# Reshaping a nanobody against an XRE family regulator

A tyrosine, with its broad ring and polar tip, stands out on one helix of this target, a DNA-binding XRE family transcriptional regulator from Bacilli. The surrounding site mixes leucines and valines with charged and polar side chains. The binder is a nanobody of 122 residues.

Target sequence: MATLKIKDSNQIYRDLSLNGYSLKSLSKKVDVTEQYLSSVFKGKRSPSPLLAKRISSELNKEIRDYFFAEESCKS

Starting nanobody: QVQLVESGGGSVQPGGSLRLSCVVSGYTYGVYFMGWFRQVPGKGLEWVSGINLRKGSTYYADSVKGRFTISQDNAKNTVYLQMNSLKPEDTAMYYCAADSYDYDYDSLSHYWGKGTQVTVSS

Predicted starting complex, target first:
Amino acid sequence: MATLKIKDSNQIYRDLSLNGYSLKSLSKKVDVTEQYLSSVFKGKRSPSPLLAKRISSELNKEIRDYFFAEESCKS
Amino acid sequence: QVQLVESGGGSVQPGGSLRLSCVVSGYTYGVYFMGWFRQVPGKGLEWVSGINLRKGSTYYADSVKGRFTISQDNAKNTVYLQMNSLKPEDTAMYYCAADSYDYDYDSLSHYWGKGTQVTVSS
Repeated sequence: MATLKIKDSNQIYRDLSLNGYSLKSLSKKVDVTEQYLSSVFKGKRSPSPLLAKRISSELNKEIRDYFFAEESCKS
Repeated sequence: QVQLVESGGGSVQPGGSLRLSCVVSGYTYGVYFMGWFRQVPGKGLEWVSGINLRKGSTYYADSVKGRFTISQDNAKNTVYLQMNSLKPEDTAMYYCAADSYDYDYDSLSHYWGKGTQVTVSS
């Protein structure tokens, strides 16, 4: 099962600013803490598909513009 | 923890209607956003619709706006997708998805159902 990972942390932070969001204001829009959202953008946590869609939509983009599917390591 | 069971899929003719159900069970306290994705064989997952369970806000992909309606029945822990004016291109496996978030532990969990098939053909 694939998980979603951020493609480029710098890109998404730039797009936040270009769309008039702070990290705090976007976190309120997508109903997670600022700290959680920061960890997603820094690649420390995988977003759910629903959260990834909500983030991308707020920035007028698609999931694939910010995230890629990575196959999880299988044991 | 959280289990999602879809039902209501089936075969219909173009122009027909179906209502999908997604029953949520288990520890549902933190479940706050639910939605539907669909998958056509040989294609990736496509987001269809979402609902914010706390605010009541609904969201739709452009391809289904005006034809599909997402709603909730909190008493039954169920989310519905009313699909009207169905087209052959709506044929897909439909998956229910749910996000649970706990502000105290700053953790998000996501859950999938097993899917229900919708087939629209003459």

All structures and binding effects here come from calculation, not experiment. Residues are numbered sequentially along each chain, without an antibody numbering scheme. Every replacement is in the nanobody, and each mutant is built from and compared with the current lead, the best design so far.

## 1. F33L

Phe33, in CDR1, rests against the target's Leu50 and Arg54. The F33L replacement is computed to be neutral, so the starting design stays. Leucine touches only Leu50, while the nanobody's Tyr59 meets the target's Arg54 and its Trp112 reaches the target's Met1. The ring appears dispensable.

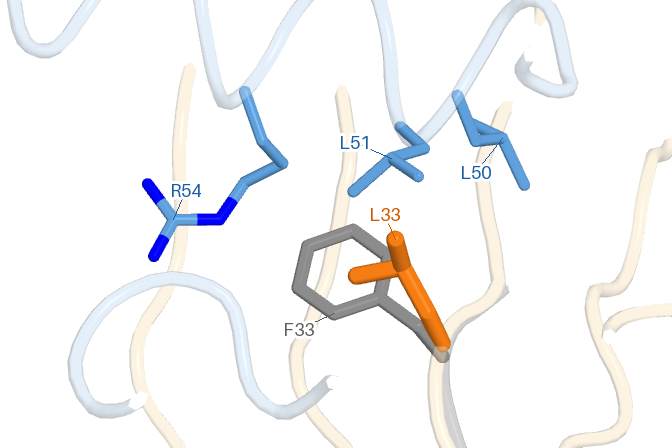
F33L beside Leu50, Leu51 and Arg54, with the old side chain gray, the new one orange and target residues blue. Here and below, any dashes link polar atoms that lie close in one sampled model; the discussion ignores those that don't recur across predictions.

## 2. D99F

Asp99, in CDR3, hydrogen-bonds to the target's Ser48 and touches its Leu50. D99F is computed to be strongly unfavorable, and the mutant cannot be placed reliably on the target. Phenylalanine cannot supply that hydrogen bond and may be too bulky here.

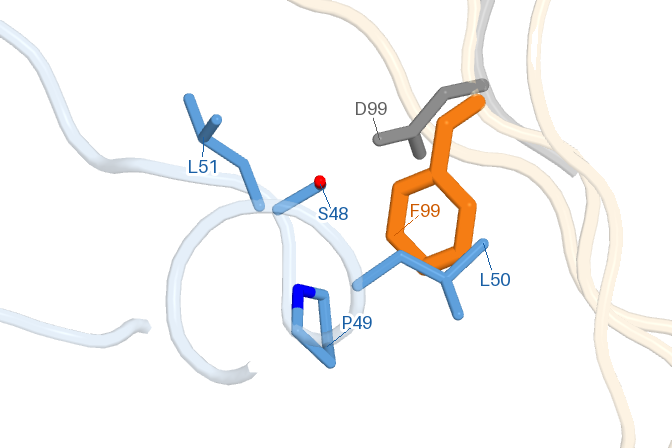
D99F, laid onto the earlier design's pose, with target Ser48, Pro49, Leu50 and Leu51.

## 3. Y103W

Y103W enlarges a CDR3 residue that hydrogen-bonds to the backbone of the target's Asp31 and leans on its Thr33. The computed effect is negligible, and the current lead stands. Tryptophan gives up the bond but spreads over target Asp31, Val32 and Thr33, plausibly an even trade.

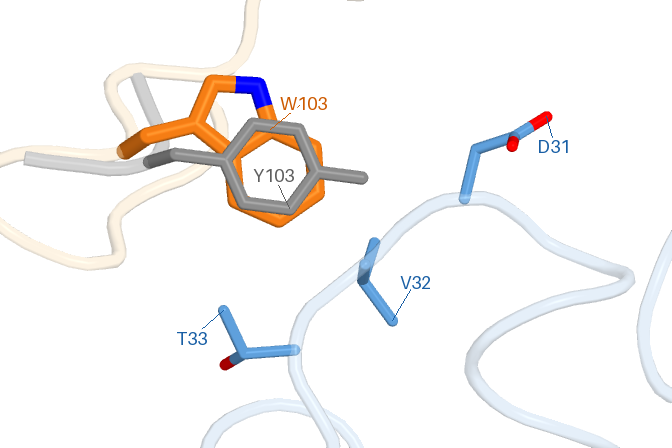
Y103W with the target's Asp31, Val32 and Thr33.

## 4. L108R

Leu108, in CDR3, lies against the target's helical tyrosine, Tyr36, and its Leu51. Introducing a charge with L108R is computed to be unfavorable. Arginine keeps Tyr36 but trades Leu51 for target Val32, while the nanobody's Tyr101 loses its contact with Val32 and its hydrogen bonds to target Thr33. A long, charged side chain probably suits this nonpolar patch poorly and disturbs its neighbor.

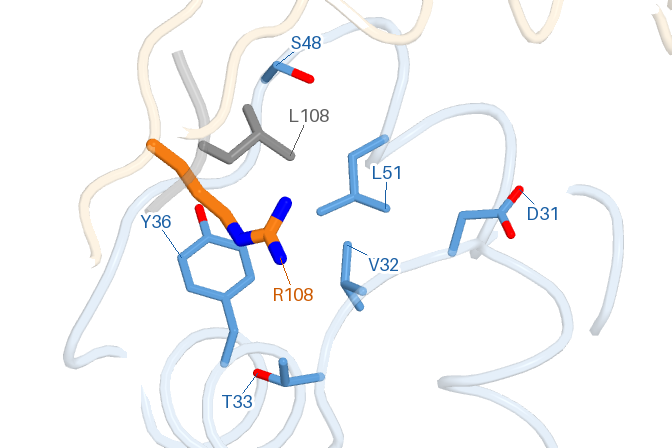
L108R among target residues including Val32, Thr33, Tyr36 and Leu51.

## 5. Y101F

Tyr101, in CDR3, covers the target's Val32, Thr33 and Tyr36 and hydrogen-bonds to the side chain and backbone of Thr33. Y101F removes its hydroxyl. This replacement is computed to be favorable, and the mutant becomes the current lead.

Phenylalanine keeps the same packing without the hydrogen bonds. A hydroxyl must shed water to enter an interface, and these bonds may not have repaid that cost.

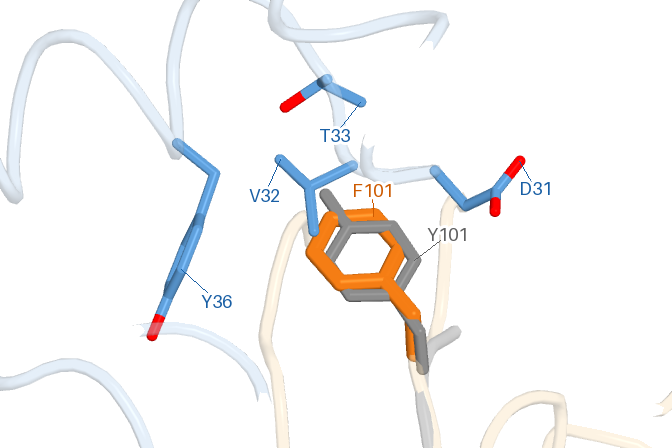
Y101F with the target's Asp31, Val32, Thr33 and Tyr36.

## 6. F33Y, N52G and F101L

This mutant combines F33Y, against target Leu50 and Arg54; N52G, at a CDR2 residue hydrogen-bonded to target Asp31; and F101L, over target Val32, Thr33 and Tyr36. The set is computed to be unfavorable and is dropped.

Tyr33 keeps the old contacts, but Gly52 makes no lasting ones and Leu101 only grazes target Asp31 and Val32. The nanobody's Tyr103 also loses its hydrogen bond, and its Leu108 leaves target Leu51. Shrinking positions 52 and 101 probably loosens the fit, though their effects cannot be separated.

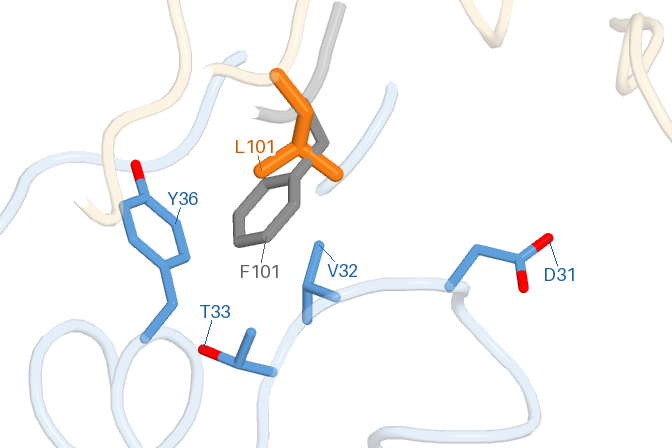
F101L with target Asp31, Val32, Thr33 and Tyr36.

## 7. F33L and D106N

F33L, at the ring touching target Leu50 and Arg54, now accompanies D106N in CDR3. Asp106 touches and hydrogen-bonds to the target's Thr33, and its backbone bonds to the target's Arg45. Together they are computed to be favorable, and both enter the current lead.

Both positions keep their contacts, Asn106 adds a hydrogen bond to target Gln35, and the nanobody's Tyr59 now touches and bonds to target Arg54. An amide can donate as well as accept hydrogen bonds, which may suit this polar spot. The earlier neutral F33L points toward Asn106, but D106N is not tested alone.

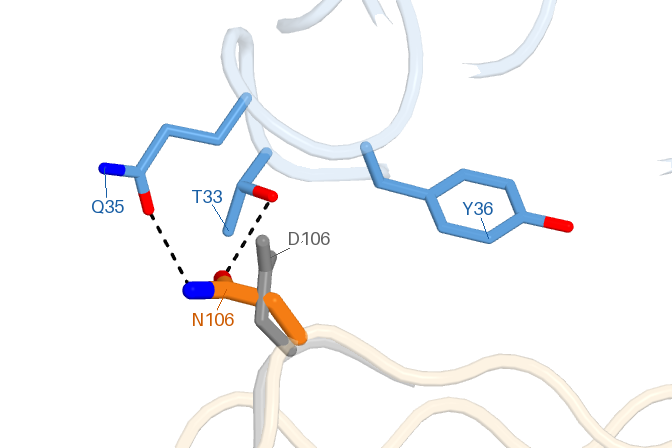
D106N beside the target's Thr33, Gln35 and Tyr36.

## 8. N52L

N52L puts a nonpolar side chain where Asn52 hydrogen-bonds to the target's Asp31. The result is computed to be unfavorable, so the current lead is unchanged. Leu52 settles against the target's Arg54, and the nanobody's Tyr59 loses both its packing and its bond there. Leucine and tyrosine may compete for the same arginine.

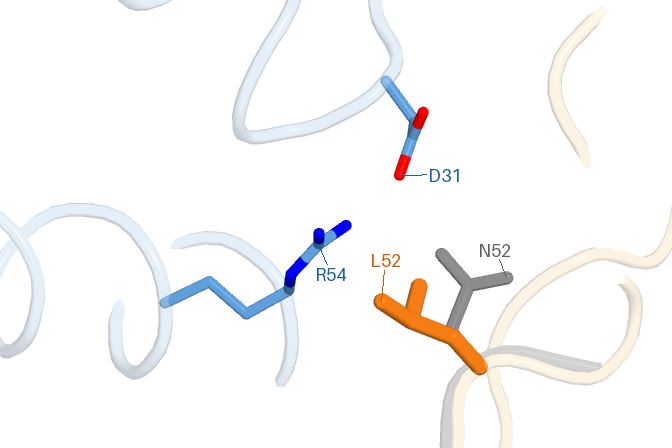
N52L with target Asp31 and Arg54.

## 9. G30S, N52L and Y59L

Here N52L, at the partner of target Asp31, comes with G30S and Y59L. Gly30, in CDR1, has no stable target contact, while Tyr59, in CDR2, touches and bonds to target Arg54. The combination is computed to make little difference and is not kept.

Ser30 stays clear of the target. Leu52 reaches target Val30, Asp31 and Arg54, and Leu59 shares that arginine, which also gains a bond from the backbone of the nanobody's Ser57. The nanobody's own Arg54 forms a salt bridge with target Asp31 and its Phe101 neighbor Tyr103 loses the backbone bond there. A smaller residue at 59 may make room for Leu52.

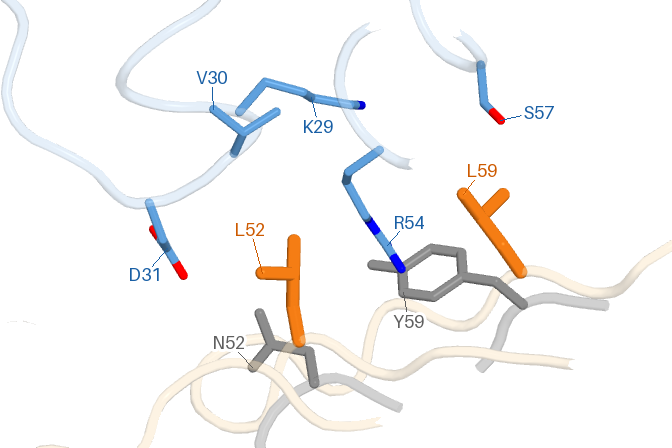
N52L and Y59L among target residues including Val30, Asp31 and Arg54.

## 10. L33F, F101S and N106T

L33F restores the ring against target Leu50 and Arg54. F101S removes the one over target Val32, Thr33 and Tyr36, and N106T replaces the amide bonded to target Thr33 and Gln35. This mutant is computed to be strongly unfavorable and is set aside.

Phe33 keeps its partners, but Ser101 has no steady contact and Thr106 merely brushes target Arg45. The nanobody's Tyr103 also lets go of target Asp31 and Thr33. The shortened CDR3 side chains are the likely cause, since Phe33 served in earlier leads.

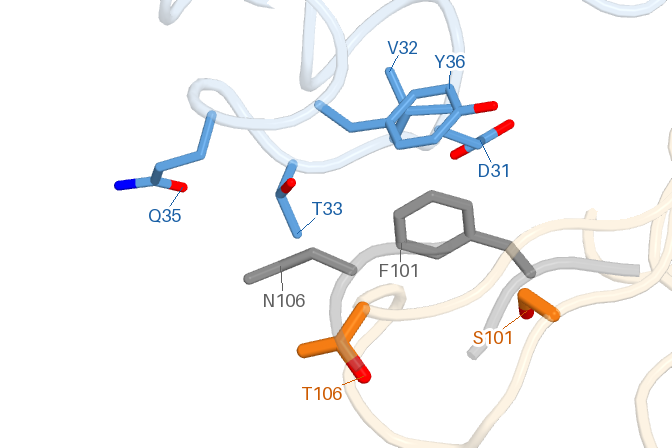
N106T and F101S with target Asp31, Val32, Thr33, Gln35 and Tyr36.

## 11. S107D

Ser107, in CDR3, makes only glancing contact with the target's Tyr36 and Arg45. S107D is computed to be neutral, leaving the current lead in place. Aspartate does form a salt bridge with Arg45, but such a pair, if exposed, may gain little over the water it displaces.

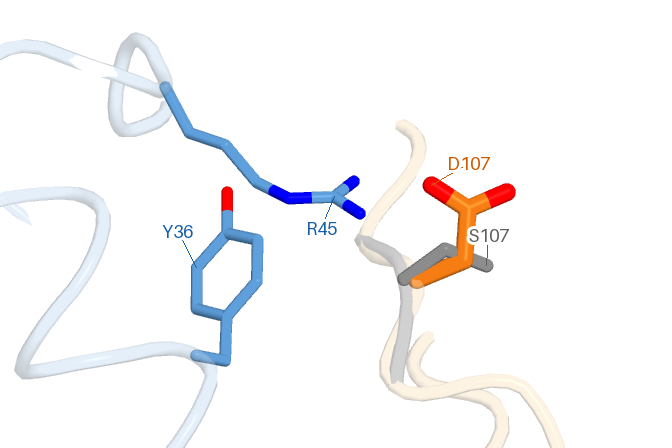
S107D near the target's Tyr36 and Arg45.

## 12. F101L

F101L, now on its own, replaces the ring that spans target Val32, Thr33 and Tyr36. The computed effect is strongly unfavorable, and Phe101 stays. No dependable binding geometry emerges for the mutant. Being nonpolar seems insufficient here, and the breadth of a flat ring probably matters.

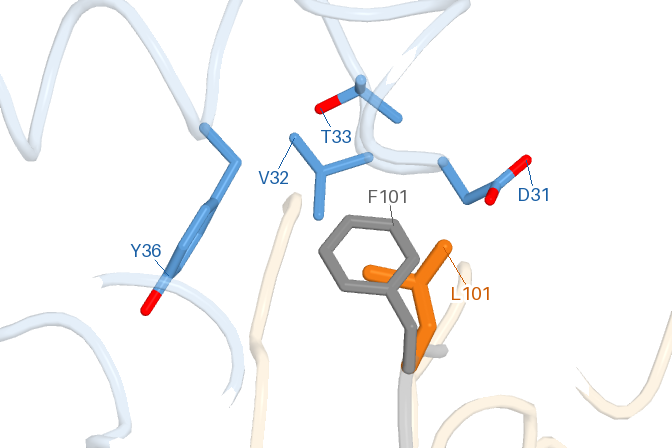
F101L alongside target Asp31, Val32, Thr33 and Tyr36.

## 13. Y32F, N52L and Y59L

Y32F removes the hydroxyl from a CDR1 residue lying against target Asp31. It comes with N52L, at the asparagine bonded to that aspartate, and Y59L, at the tyrosine holding target Arg54. The trio is computed to be favorable and becomes the current lead.

Phe32 extends to target Val32, Leu52 meets target Val30 and Arg54, and Leu59 also flanks that arginine. The nanobody's Ser57 bonds to the same arginine through backbone and side chain, and its Leu33 reaches target Leu51. These gains apparently outweigh losing Lys55's salt bridge to target Asp31 and Trp112's contact with target Pro49. Mutant 9 shares both leucines, so Y32F may tip the balance, although G30S also differs.

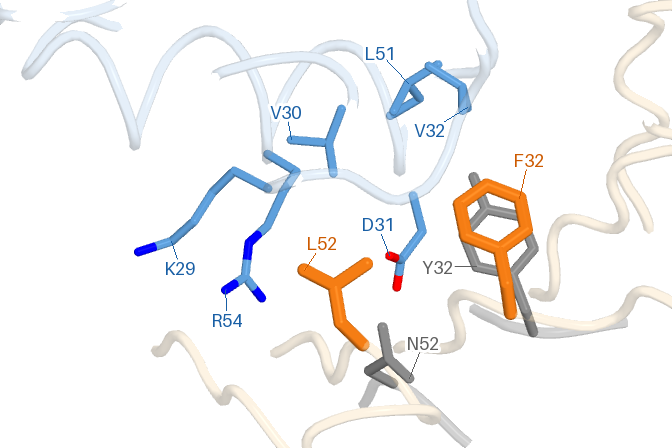
Y32F and N52L among target residues including Val30, Asp31, Val32 and Arg54.

## 14. L33H

Leu33 now sits against the target's Leu50 and Leu51. For L33H, the computed change is negligible, and leucine is retained. Histidine keeps Leu50 and exchanges Leu51 for target Arg54, suggesting that several medium or large side chains can serve here.

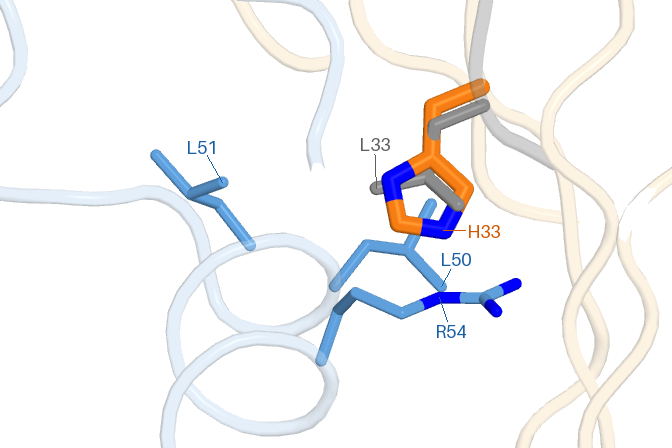
L33H with target Leu50, Leu51 and Arg54.

## 15. N106D and L108D

N106D alters the amide bonded to target Thr33 and Gln35, and L108D the leucine against target Tyr36, Ser48 and Leu51. The pair is computed to be strongly unfavorable and is discarded.

Asp106 keeps only its backbone bond to target Arg45. Asp108 touches and bonds to Tyr36 but loses the other partners, and the nanobody's Phe101 slips off target Val32. Earlier leads carried Asp106, so charge in the nonpolar patch, perhaps with repulsion between the aspartates, is the likelier problem.

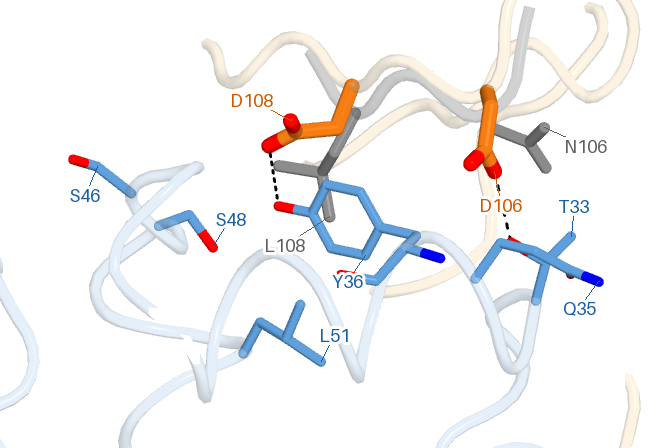
N106D and L108D among target residues including Thr33, Gln35, Tyr36 and Leu51.

## 16. M34W, N106D and L108M

M34W enlarges a CDR1 residue that just grazes target Leu50. It joins N106D, at the partner of target Thr33 and Gln35, and L108M, against target Tyr36, Ser48 and Leu51. Their joint effect is computed to be strongly unfavorable, and none is kept.

The mutant finds no convincing position on the target, so contacts cannot explain the result. Residue 34 usually points into a nanobody's core, where tryptophan might distort CDR1.

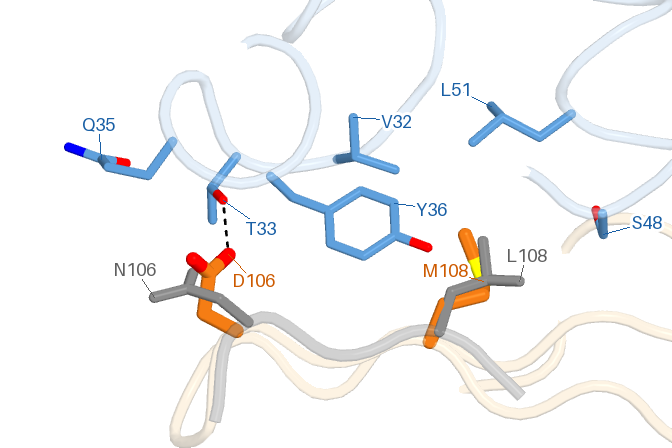
N106D and L108M among target residues including Thr33, Gln35, Tyr36 and Leu51.

## 17. L33V and L52W

L33V shortens the leucine touching target Leu50 and Leu51, while L52W enlarges the one touching target Val30 and Arg54. This mutant is computed to be strongly unfavorable, and the current lead holds.

Val33 retains only Leu50, Trp52 only Arg54, and the nanobody's Ser57 loses its bonds to that arginine. Valine may be too short, tryptophan too bulky, or both.

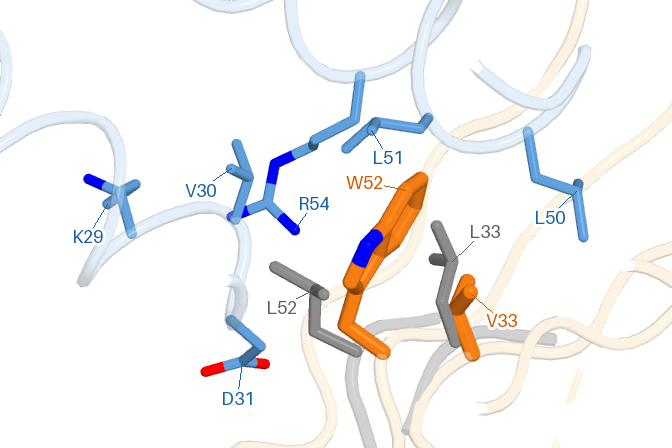
L52W and L33V with target residues including Val30, Leu50, Leu51 and Arg54.

## 18. L52E and F101I

L52E places an acid where leucine touches target Val30 and Arg54, and F101I replaces the ring over target Val32, Thr33 and Tyr36. Together these are computed to be strongly unfavorable and are not adopted.

Glu52 forms a salt bridge with the target's Arg54, but the nanobody's Ser57 loses its bonds there and its Lys55 comes near that like charge. Ile101 reaches only Val32. Losing the ring could explain much of this, as in mutant 12, so the glutamate's own effect is unknown.

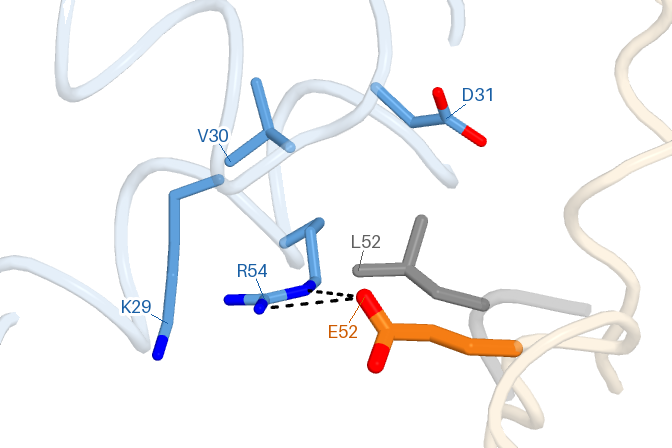
L52E with target Lys29, Val30, Asp31 and Arg54.

## What this target asks of a binder

The best design is mutant 13, carrying Y32F, F33L, N52L, Y59L, Y101F and D106N. It is computed to be far more favorable than the starting nanobody, with a confidently predicted interface.

Final nanobody: QVQLVESGGGSVQPGGSLRLSCVVSGYTYGVFLMGWFRQVPGKGLEWVSGILLRKGSTLYADSVKGRFTISQDNAKNTVYLQMNSLKPEDTAMYYCAADSFDYDYNSLSHYWGKGTQVTVSS

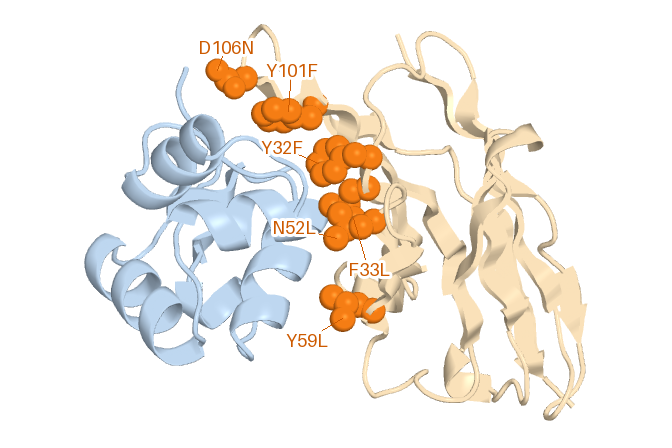
The final complex, with the target pale blue, the nanobody pale orange and side chains that differ from the start as orange spheres.

In CDR3, the predictions favor phenylalanine at 101 over the target's Val32, Thr33 and Tyr36, and leucine at 108 against its Tyr36 and Leu51. They also favor small polar partners: Asp99 for target Ser48 and, probably, Asn106 for target Thr33 and Gln35.

In CDR1 and CDR2, they favor Phe32 together with leucines at 52 and 59, which flank the target's Arg54 and let the nanobody's Ser57 bond to it. Position 33 covers target Leu50 and accepts leucine, phenylalanine or histidine. The framework's Phe37 and Trp47, never varied, meet target Pro49, Leu50 and Lys53.

The predictions argue against losing the ring at 101, placing charge at 108, putting a bulky nonpolar group at 99, or introducing Leu52 alone beside Tyr59. On this surface, close nonpolar fit appears to matter more than added salt bridges.